The target is a glutaminase from Microbacteriaceae, or possibly one domain of it.

Target sequence: MDETPSEQVRRLVARSIEALEAQNVHDEALGVMREPRGFSVFKTAPMIVPAGRAWRLGVLLVDRSGGVYETGDVTRAIEPLRAVTNRSAEAEARRDDRRAAARGKFPEGEVVNHRYAPLALDDESLAAGSGPLEVRDGAVVVHWDRSSPGRGVSTLDRYLADRVSVLTLD

Starting nanobody, numbered sequentially along its chain: QVQLVESGGGLVQAGGSLRLSCAASGFTIRLAYVYWYRQAPGKEREWVAAISPAGSITEYADSVKGRFTISRDNAKNTVYLQMNSLKPEDTAVYYCYVDDYDDYWGQGTQVTVSA

The predicted pose of the binder on its target:
Amino acid sequence: MDETPSEQVRRLVARSIEALEAQNVHDEALGVMREPRGFSVFKTAPMIVPAGRAWRLGVLLVDRSGGVYETGDVTRAIEPLRAVTNRSAEAEARRDDRRAAARGKFPEGEVVNHRYAPLALDDESLAAGSGPLEVRDGAVVVHWDRSSPGRGVSTLDRYLADRVSVLTLD
Amino acid sequence: QVQLVESGGGLVQAGGSLRLSCAASGFTIRLAYVYWYRQAPGKEREWVAAISPAGSITEYADSVKGRFTISRDNAKNTVYLQMNSLKPEDTAVYYCYVDDYDDYWGQGTQVTVSA
């Protein structure tokens, strides 16, 4: 009954992991961008290198050991098509990420998460706010609306249940 | 080919109702939050409503709370916006938006509410 916020997160995450494992739900790659090295024409190209695996649950990533991350960017380890023209700066950035992932040692077509951030899940950190997580009235809540900060809040319980249900549906 | 198509718009008298649909083809919306936005002439596009993948979490802009209901039918790969008690200020082009790792916008459907 008087569960701490950290205990609440651990319990809900563990339940989610159990459900995802029971249904053999596919996880995704975690990767870290390796910064270019050298100078001028001798710089190495950016590359995303493998750093583990996690299920992507919207704004949260959850690994099999109970680690929780704020989702960053998602790409695929496959060379972008050359026929695309007239791209925005945002579209070019996504193509650059795809090239960086393709240079990594991932299976071709692998979904790769990068620029994600580990979340501190101790009681003090949750009370102060940990990425999209915070405490309201004794419950951990999630800020799920990435497109407009300050709206879209749900309890972690409802958030995870919603995301897990669609991944385990069938 | 990936596509979002809005439908159900039209001309309606104040106090009336319309139901908008947003049908996705070429990809599934089951794993994504889906949003409705609107844009009135001369104004910036504004958020109207959002729905979670399973449909268990919904949110609304203050201007539409109690009058609009967002819902989804994942089997039909479609999201709906039921608009009741329509007002002239609801006149706008309504767009659906899917937040997948590639952003998808529909082309919009016009809603016109006459006094």

All structures and binding changes described here are computed predictions, and none has been checked by measurement.

The first design carries S56T in CDR2. The binder's Ser56 hydrogen bonds through its backbone to Arg158 and Asp162 of a target helix, and through its side chain to Asp162. The edit is computed to be favorable and enters the parent sequence. Threonine keeps these bonds, while elsewhere the binder's Tyr35 meets the target's Trp144 and its Asp102 forms a salt bridge with the target's Arg94. The branched side chain may steady the loop without giving up the hydroxyl.

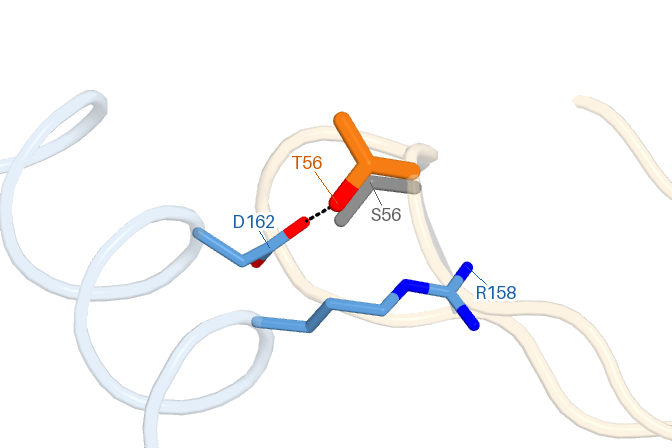
S56T beside Arg158 and Asp162, with the old side chain in gray, the new one in orange and target residues in blue. Only one of the repeated predictions is pictured each time, with dashes for its possible hydrogen bonds; the text goes by what most predictions agree on, which may be fewer bonds.

I57L alters the neighboring CDR2 residue, an isoleucine resting against the target's Trp144, Ser154 and Arg158. This design is far inferior to the parent by the score. No reliable binding pose emerges. Leucine has the same size and greasiness but branches one carbon farther out, which suggests that shape matters here.

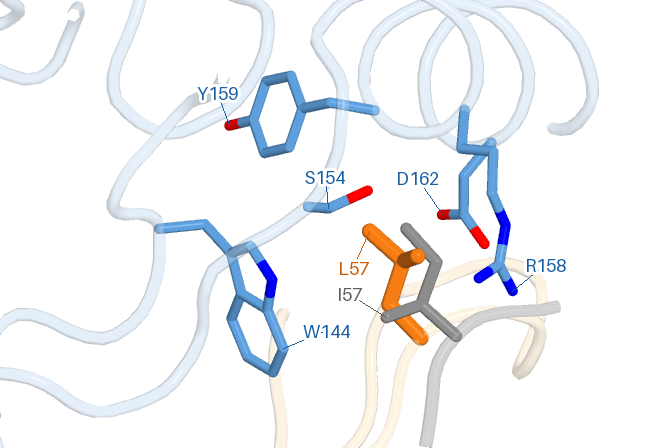
I57L with target residues Trp144, Ser154, Arg158, Tyr159 and Asp162.

Two further CDR2 positions change in P53V/G55S. Pro53 lies against the target's Arg163 and Val166, and Gly55 only grazes its Asp162. The pair comes out far behind in the prediction, and the complex cannot be modelled with confidence. Proline and glycine both have unusual backbone preferences, so either replacement could distort the turn.

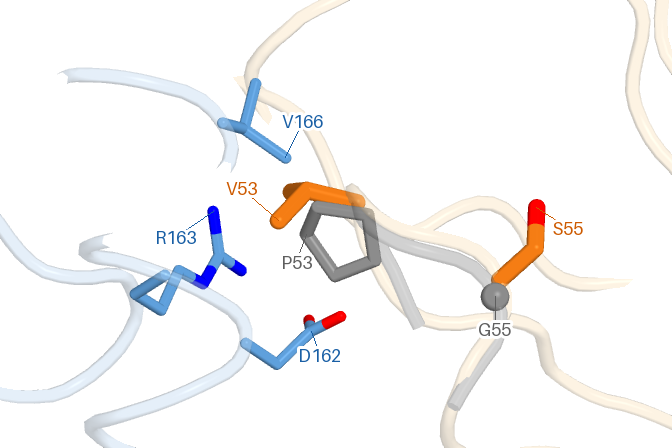
P53V/G55S near the target's Asp162, Arg163 and Val166.

S52G/Y101W combines edits in CDR2 and CDR3. Ser52 hydrogen bonds to the target's Asp162, while Tyr101 sits on Val74 in a target strand. The design is expected to reduce affinity sharply, and it yields no dependable pose. Glycine removes a hydroxyl partner of the aspartate and tryptophan may crowd the strand, but the two effects cannot be separated.

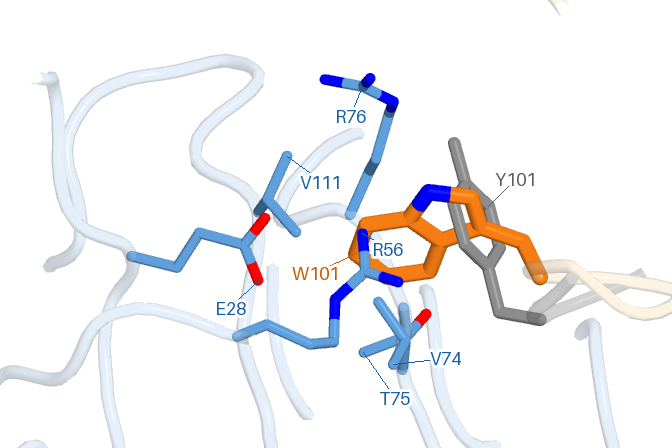
Y101W laid onto the parent's pose, near the target's Val74, Thr75, Arg76 and Val111.

In S52H/P53W, aromatic rings replace both the serine bonded to the target's Asp162 and the proline touching its Arg163 and Val166. The combination is computed to be strongly unfavorable. The nanobody's placement becomes uncertain. Histidine may be unable to reproduce serine's short hydrogen bond, although this pair cannot show what either edit does alone.

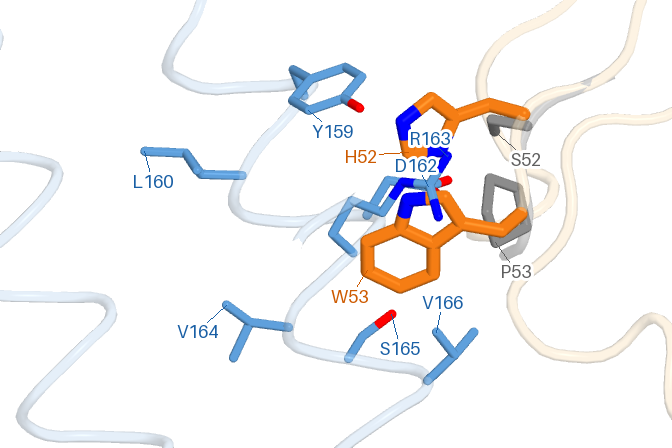
S52H/P53W laid onto the parent's pose, with the target's Tyr159, Asp162, Arg163 and Val166.

S52Y changes only the binder serine that bonds to the target's Asp162. It falls far behind the parent in the prediction, again without a trustworthy pose. Tyrosine offers a hydroxyl, but at the far end of a large ring. Together with the glycine and histidine designs, this suggests that position 52 needs a small hydrogen bond donor close to the backbone.

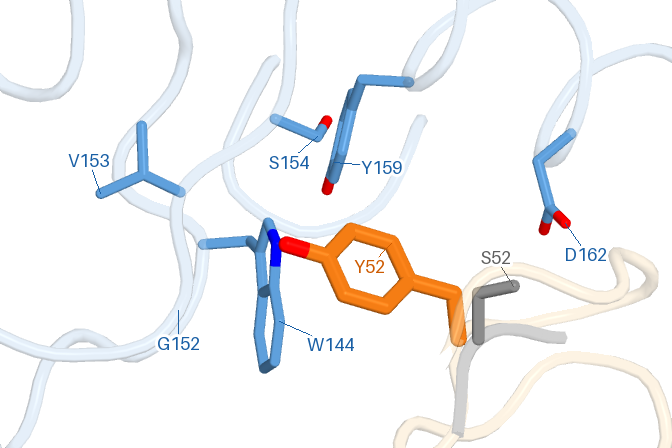
S52Y laid onto the parent's pose, among the target's Trp144, Ser154, Tyr159 and Asp162.

Y33M/Y101F replaces two binder tyrosines. Tyr33 in CDR1 contacts the target's Trp144, Tyr159 and Arg163, and Tyr101 in CDR3 contacts its Val74. The design is far superior by the score and becomes the parent sequence. Met33 retains only Trp144, whereas Phe101 spreads across Val74, Thr75 and Arg76. In CDR2, Gly55 gains a backbone hydrogen bond to the target's Asp162 and Ile57 reaches its Tyr159, while Tyr35 in CDR1 loses touch with the target's Asp145. A slimmer residue at 33 may let CDR2 settle closer, and phenylalanine may suit the strand surface, but neither edit is tested alone.

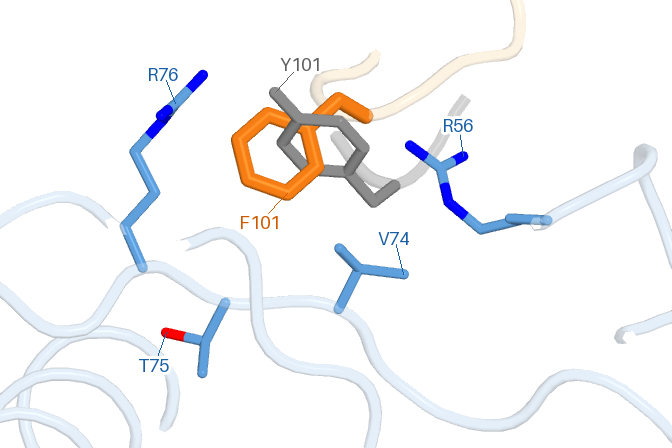
Y101F beside the target's Arg56, Val74, Thr75 and Arg76.

R30Y/P53R edits two residues that meet the target's Val166. Arg30 in CDR1 hydrogen bonds to its backbone, and Pro53 lies against it and the target's Arg163. The pair is expected to reduce affinity greatly. With no credible pose, the cause is open, though an arginine at 53 would put a positive charge next to that of Arg163.

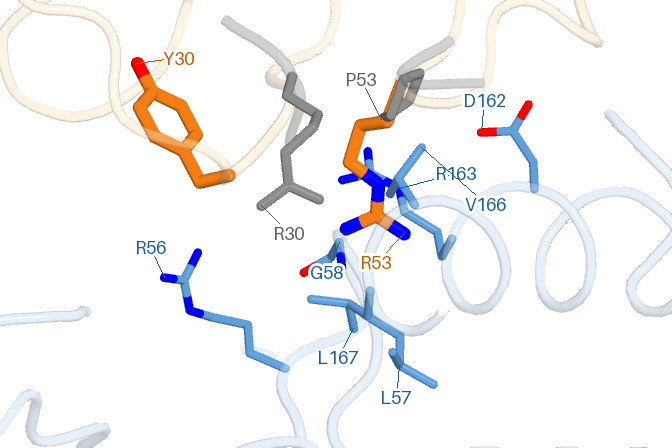
R30Y/P53R laid onto the parent's pose, near the target's Asp162, Arg163, Val166 and Leu167.

The next design is A54L/I57S. Ala54 fits against the target's Asp162 and bonds to it through the backbone, while Ile57 now contacts the target's Trp144, Ser154, Arg158 and Tyr159. The result is computed to be highly unfavorable, and no binding arrangement is clearly supported. Leucine may crowd the helix, and serine would remove most of the nonpolar surface at 57.

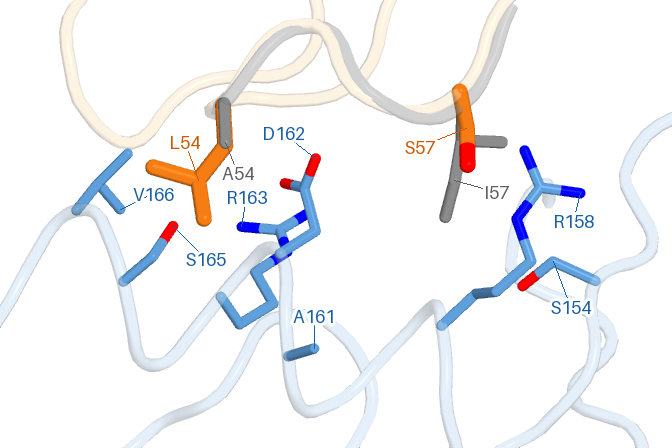
A54L/I57S laid onto the parent's pose, with the target's Ser154, Arg158, Asp162 and Val166.

I57V removes a single carbon from the isoleucine lodged among the target's Trp144, Ser154, Arg158 and Tyr159. The design is markedly inferior by the score. Valine holds the first three contacts but loses Tyr159, while the binder's Met33 picks up the target's Arg163. Since leucine also fares badly, the site appears to need both the reach and the branching of isoleucine.

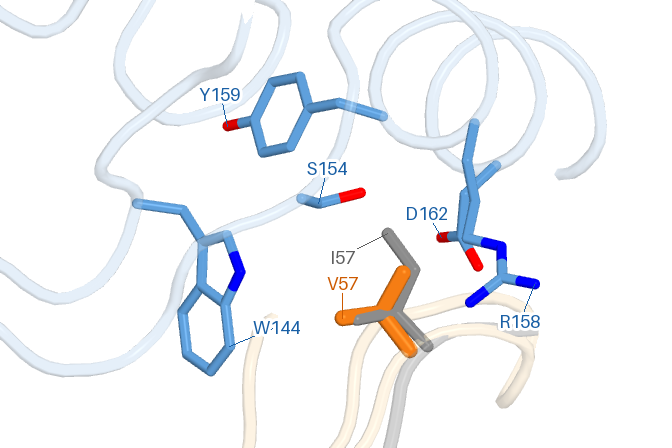
I57V among the target's Trp144, Ser154, Arg158, Tyr159 and Asp162.

P53V/T56I replaces the proline on the target's Arg163 and Val166, along with the threonine bonded to its Arg158 and Asp162. It comes out well behind in the prediction, by a large margin. Val53 keeps the proline's contacts and adds packing and a backbone bond to Asp162. Ile56 preserves its backbone bonds, but its side chain merely leans on Asp162. Exchanging a hydroxyl for hydrocarbon beside a carboxylate is a plausible cost, though the valine may contribute too.

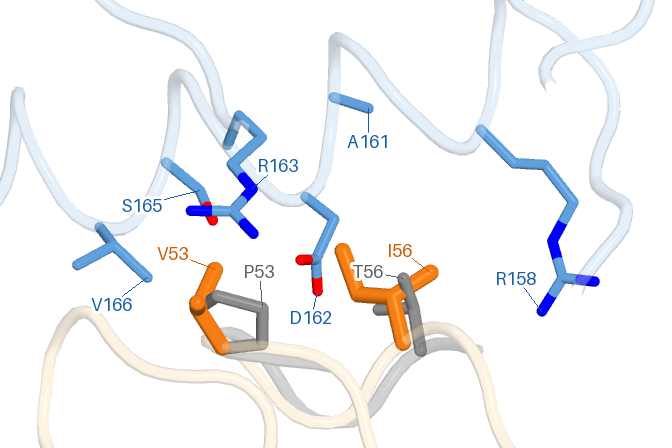
P53V/T56I along the target's Arg158, Asp162, Arg163 and Val166.

A54V enlarges the alanine that touches the target's Asp162 and bonds to it through the backbone. This single edit is expected to reduce affinity substantially. The prediction no longer settles on a pose. As with the leucine design, the likely difficulty is lack of room where the loop approaches the helix.

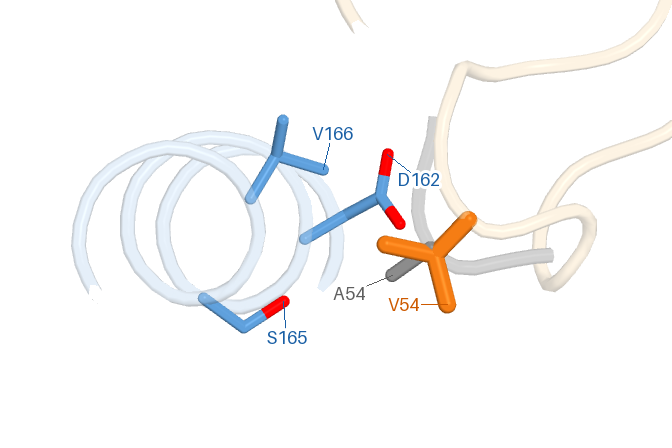
A54V next to the target's Asp162, Ser165 and Val166.

In P53W/D103Q, the proline contacts the target's Arg163 and Val166, whereas Asp103 in CDR3 has no lasting partner on the target. The design comes out ahead in the prediction, and both edits pass into the parent sequence. Trp53 covers the target's Gly58, Tyr159, Asp162, Arg163 and Val166 and makes a backbone hydrogen bond to Asp162. Gln103 only brushes the target's Arg94. In CDR1, Arg30 gains packing against the target's Val166, while Leu31 loses Val166 and Leu167. The broad indole contact is the likelier source of the gain, although it is not isolated. The poor showing of S52H/P53W, made on an earlier parent, may therefore reflect the histidine.

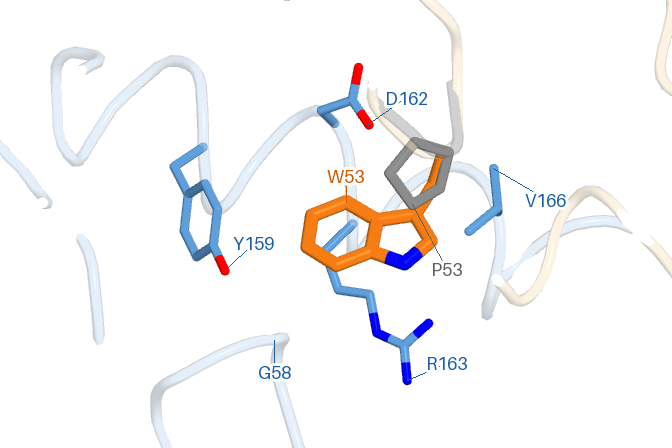
P53W with the target's Gly58, Tyr159, Asp162, Arg163 and Val166.

R30I replaces the CDR1 arginine that both rests on the target's Val166 and hydrogen bonds to its backbone. The edit is computed to be about neutral and is not kept. Isoleucine loses the bond but still contacts Val166, so either the bond is worth little or nonpolar packing makes up for it.

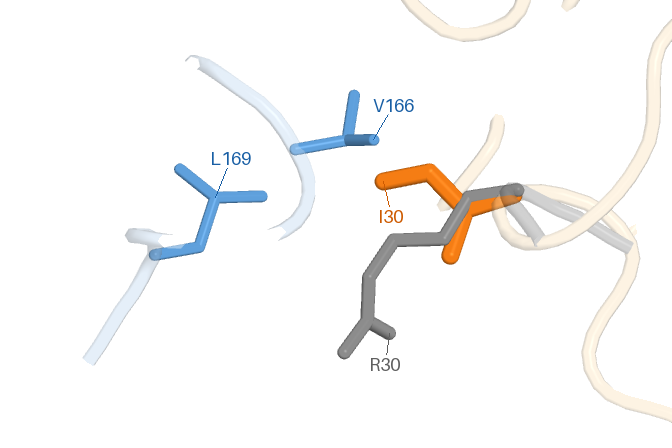
R30I near the target's Val166 and Leu169.

L31D puts a negative charge in place of a CDR1 leucine that now only skims the target's Arg163. The design is roughly level with the parent by the score, and leucine stays. Aspartate remains just as marginal and forms no salt bridge. The binder's Arg30 loses its bond to the target's Val166, and Trp53 its packing on the target's Asp162, apparently at little cost. Opposite charges seem to offer little when the side chains hardly meet.

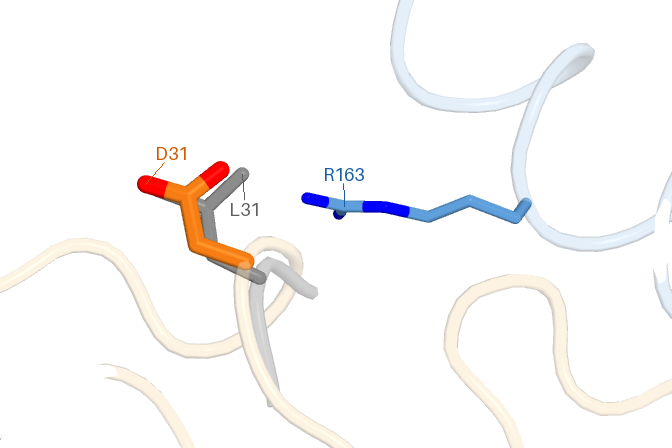
L31D beside the target's Arg163.

W53M/I57M introduces two methionines into CDR2. Trp53 spans the target's Gly58, Tyr159, Asp162, Arg163 and Val166, and Ile57 contacts its Trp144, Ser154, Arg158 and Tyr159. The pair is computed to be very unfavorable. Met53 keeps the backbone bond but packs against only Arg163 and Val166, while Met57 keeps all the isoleucine's partners and adds Asp162. The binder's Gly55 loses its bond to Asp162, and its Tyr35 gains contacts with the target's Asp145 and Ser147. Flexible chains probably fill these sites less well than a flat ring and a compact branch, though the share of each edit is unknown.

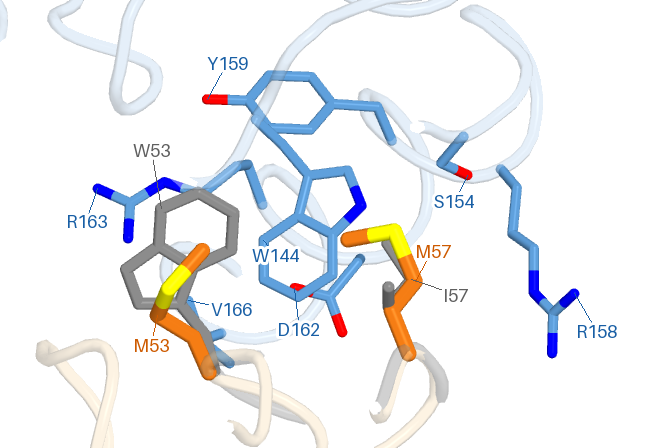
W53M/I57M with the target's Trp144, Arg158, Tyr159, Asp162, Arg163 and Val166.

F101Y restores the hydroxyl to the CDR3 ring, which lies across the target's Val74, Thr75, Arg76 and Val111. It is expected to leave affinity essentially unchanged, and the parent keeps phenylalanine. Tyrosine retains Val74 and Val111, but trades Thr75 and Arg76 for the target's Arg56 and Glu28, hydrogen bonding to the latter. This tie hints that Y33M supplied much of the gain in Y33M/Y101F, although the parent has changed since then.

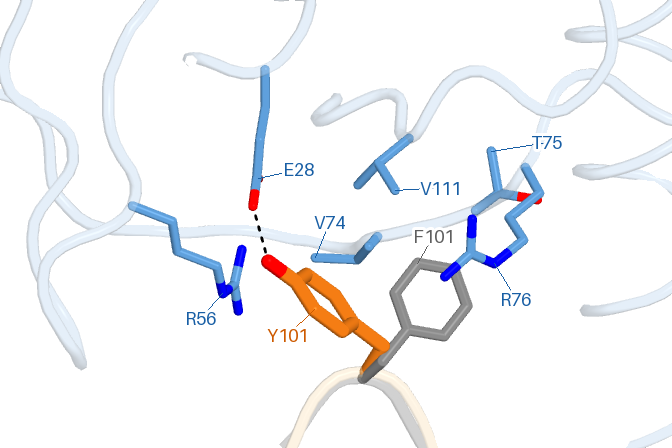
F101Y among the target's Glu28, Arg56, Val74, Thr75, Arg76 and Val111.

Y35G/G55W removes one aromatic ring and adds another. Tyr35 in CDR1 makes only slight contact with the target's Trp144, and Gly55 bonds to its Asp162 through the backbone. The design trails far behind in the prediction and has no convincing pose. Tryptophan may not fit a turn suited to glycine, and removing the tyrosine could weaken the nanobody's own packing.

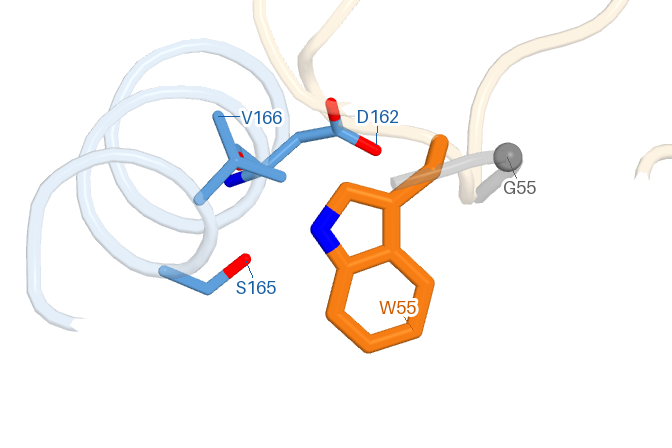
G55W laid onto the parent's pose, near the target's Asp162, Ser165 and Val166.

The best design overall is the one produced by P53W/D103Q, which carries Y33M/P53W/S56T/Y101F/D103Q relative to the start. It is far superior to the starting nanobody by the score, and its interface is predicted with confidence.

Its sequence is: QVQLVESGGGLVQAGGSLRLSCAASGFTIRLAMVYWYRQAPGKEREWVAAISWAGTITEYADSVKGRFTISRDNAKNTVYLQMNSLKPEDTAVYYCYVDDFDQYWGQGTQVTVSA

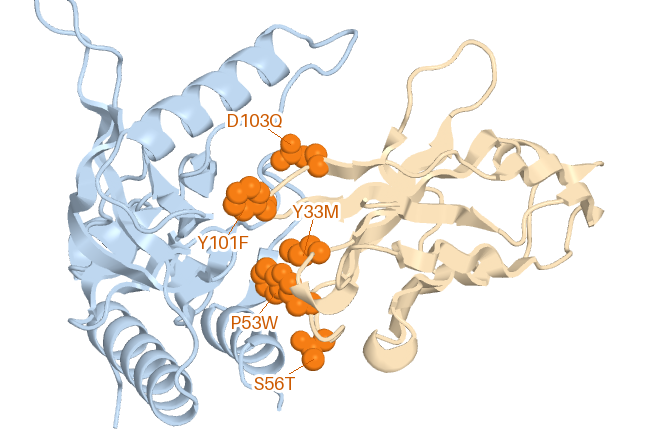
The final complex, with the target in pale blue, the binder in pale orange and the side chains that differ from the start as orange spheres.

For this target, the predictions favor a CDR2 that surrounds the helical Asp162 with hydrogen bonds, from small hydroxyl side chains at binder positions 52 and 56 and from the backbone of positions 53 to 56. Ala54 is best kept small, and Gly55 is best retained, although it is changed only alongside other edits. Around this polar center, the preferred packing comes from a broad tryptophan at 53 against the target's Tyr159, Arg163 and Val166, and from isoleucine specifically at 57 against its Trp144, Ser154, Arg158 and Tyr159.

Methionine at binder position 33 is favored beside the target's Trp144, which the untested Ala50 and Glu59 also contact. In CDR3, phenylalanine or tyrosine at 101 suits the target's Val74 and Val111, and Asp100 forms a modelled salt bridge with the target's Arg56. Binder positions 30 and 31 appear more forgiving. The predictions argue against bulk at 52, 54 or 55, loss of the hydroxyl at 52 or 56, and even conservative replacement of Ile57.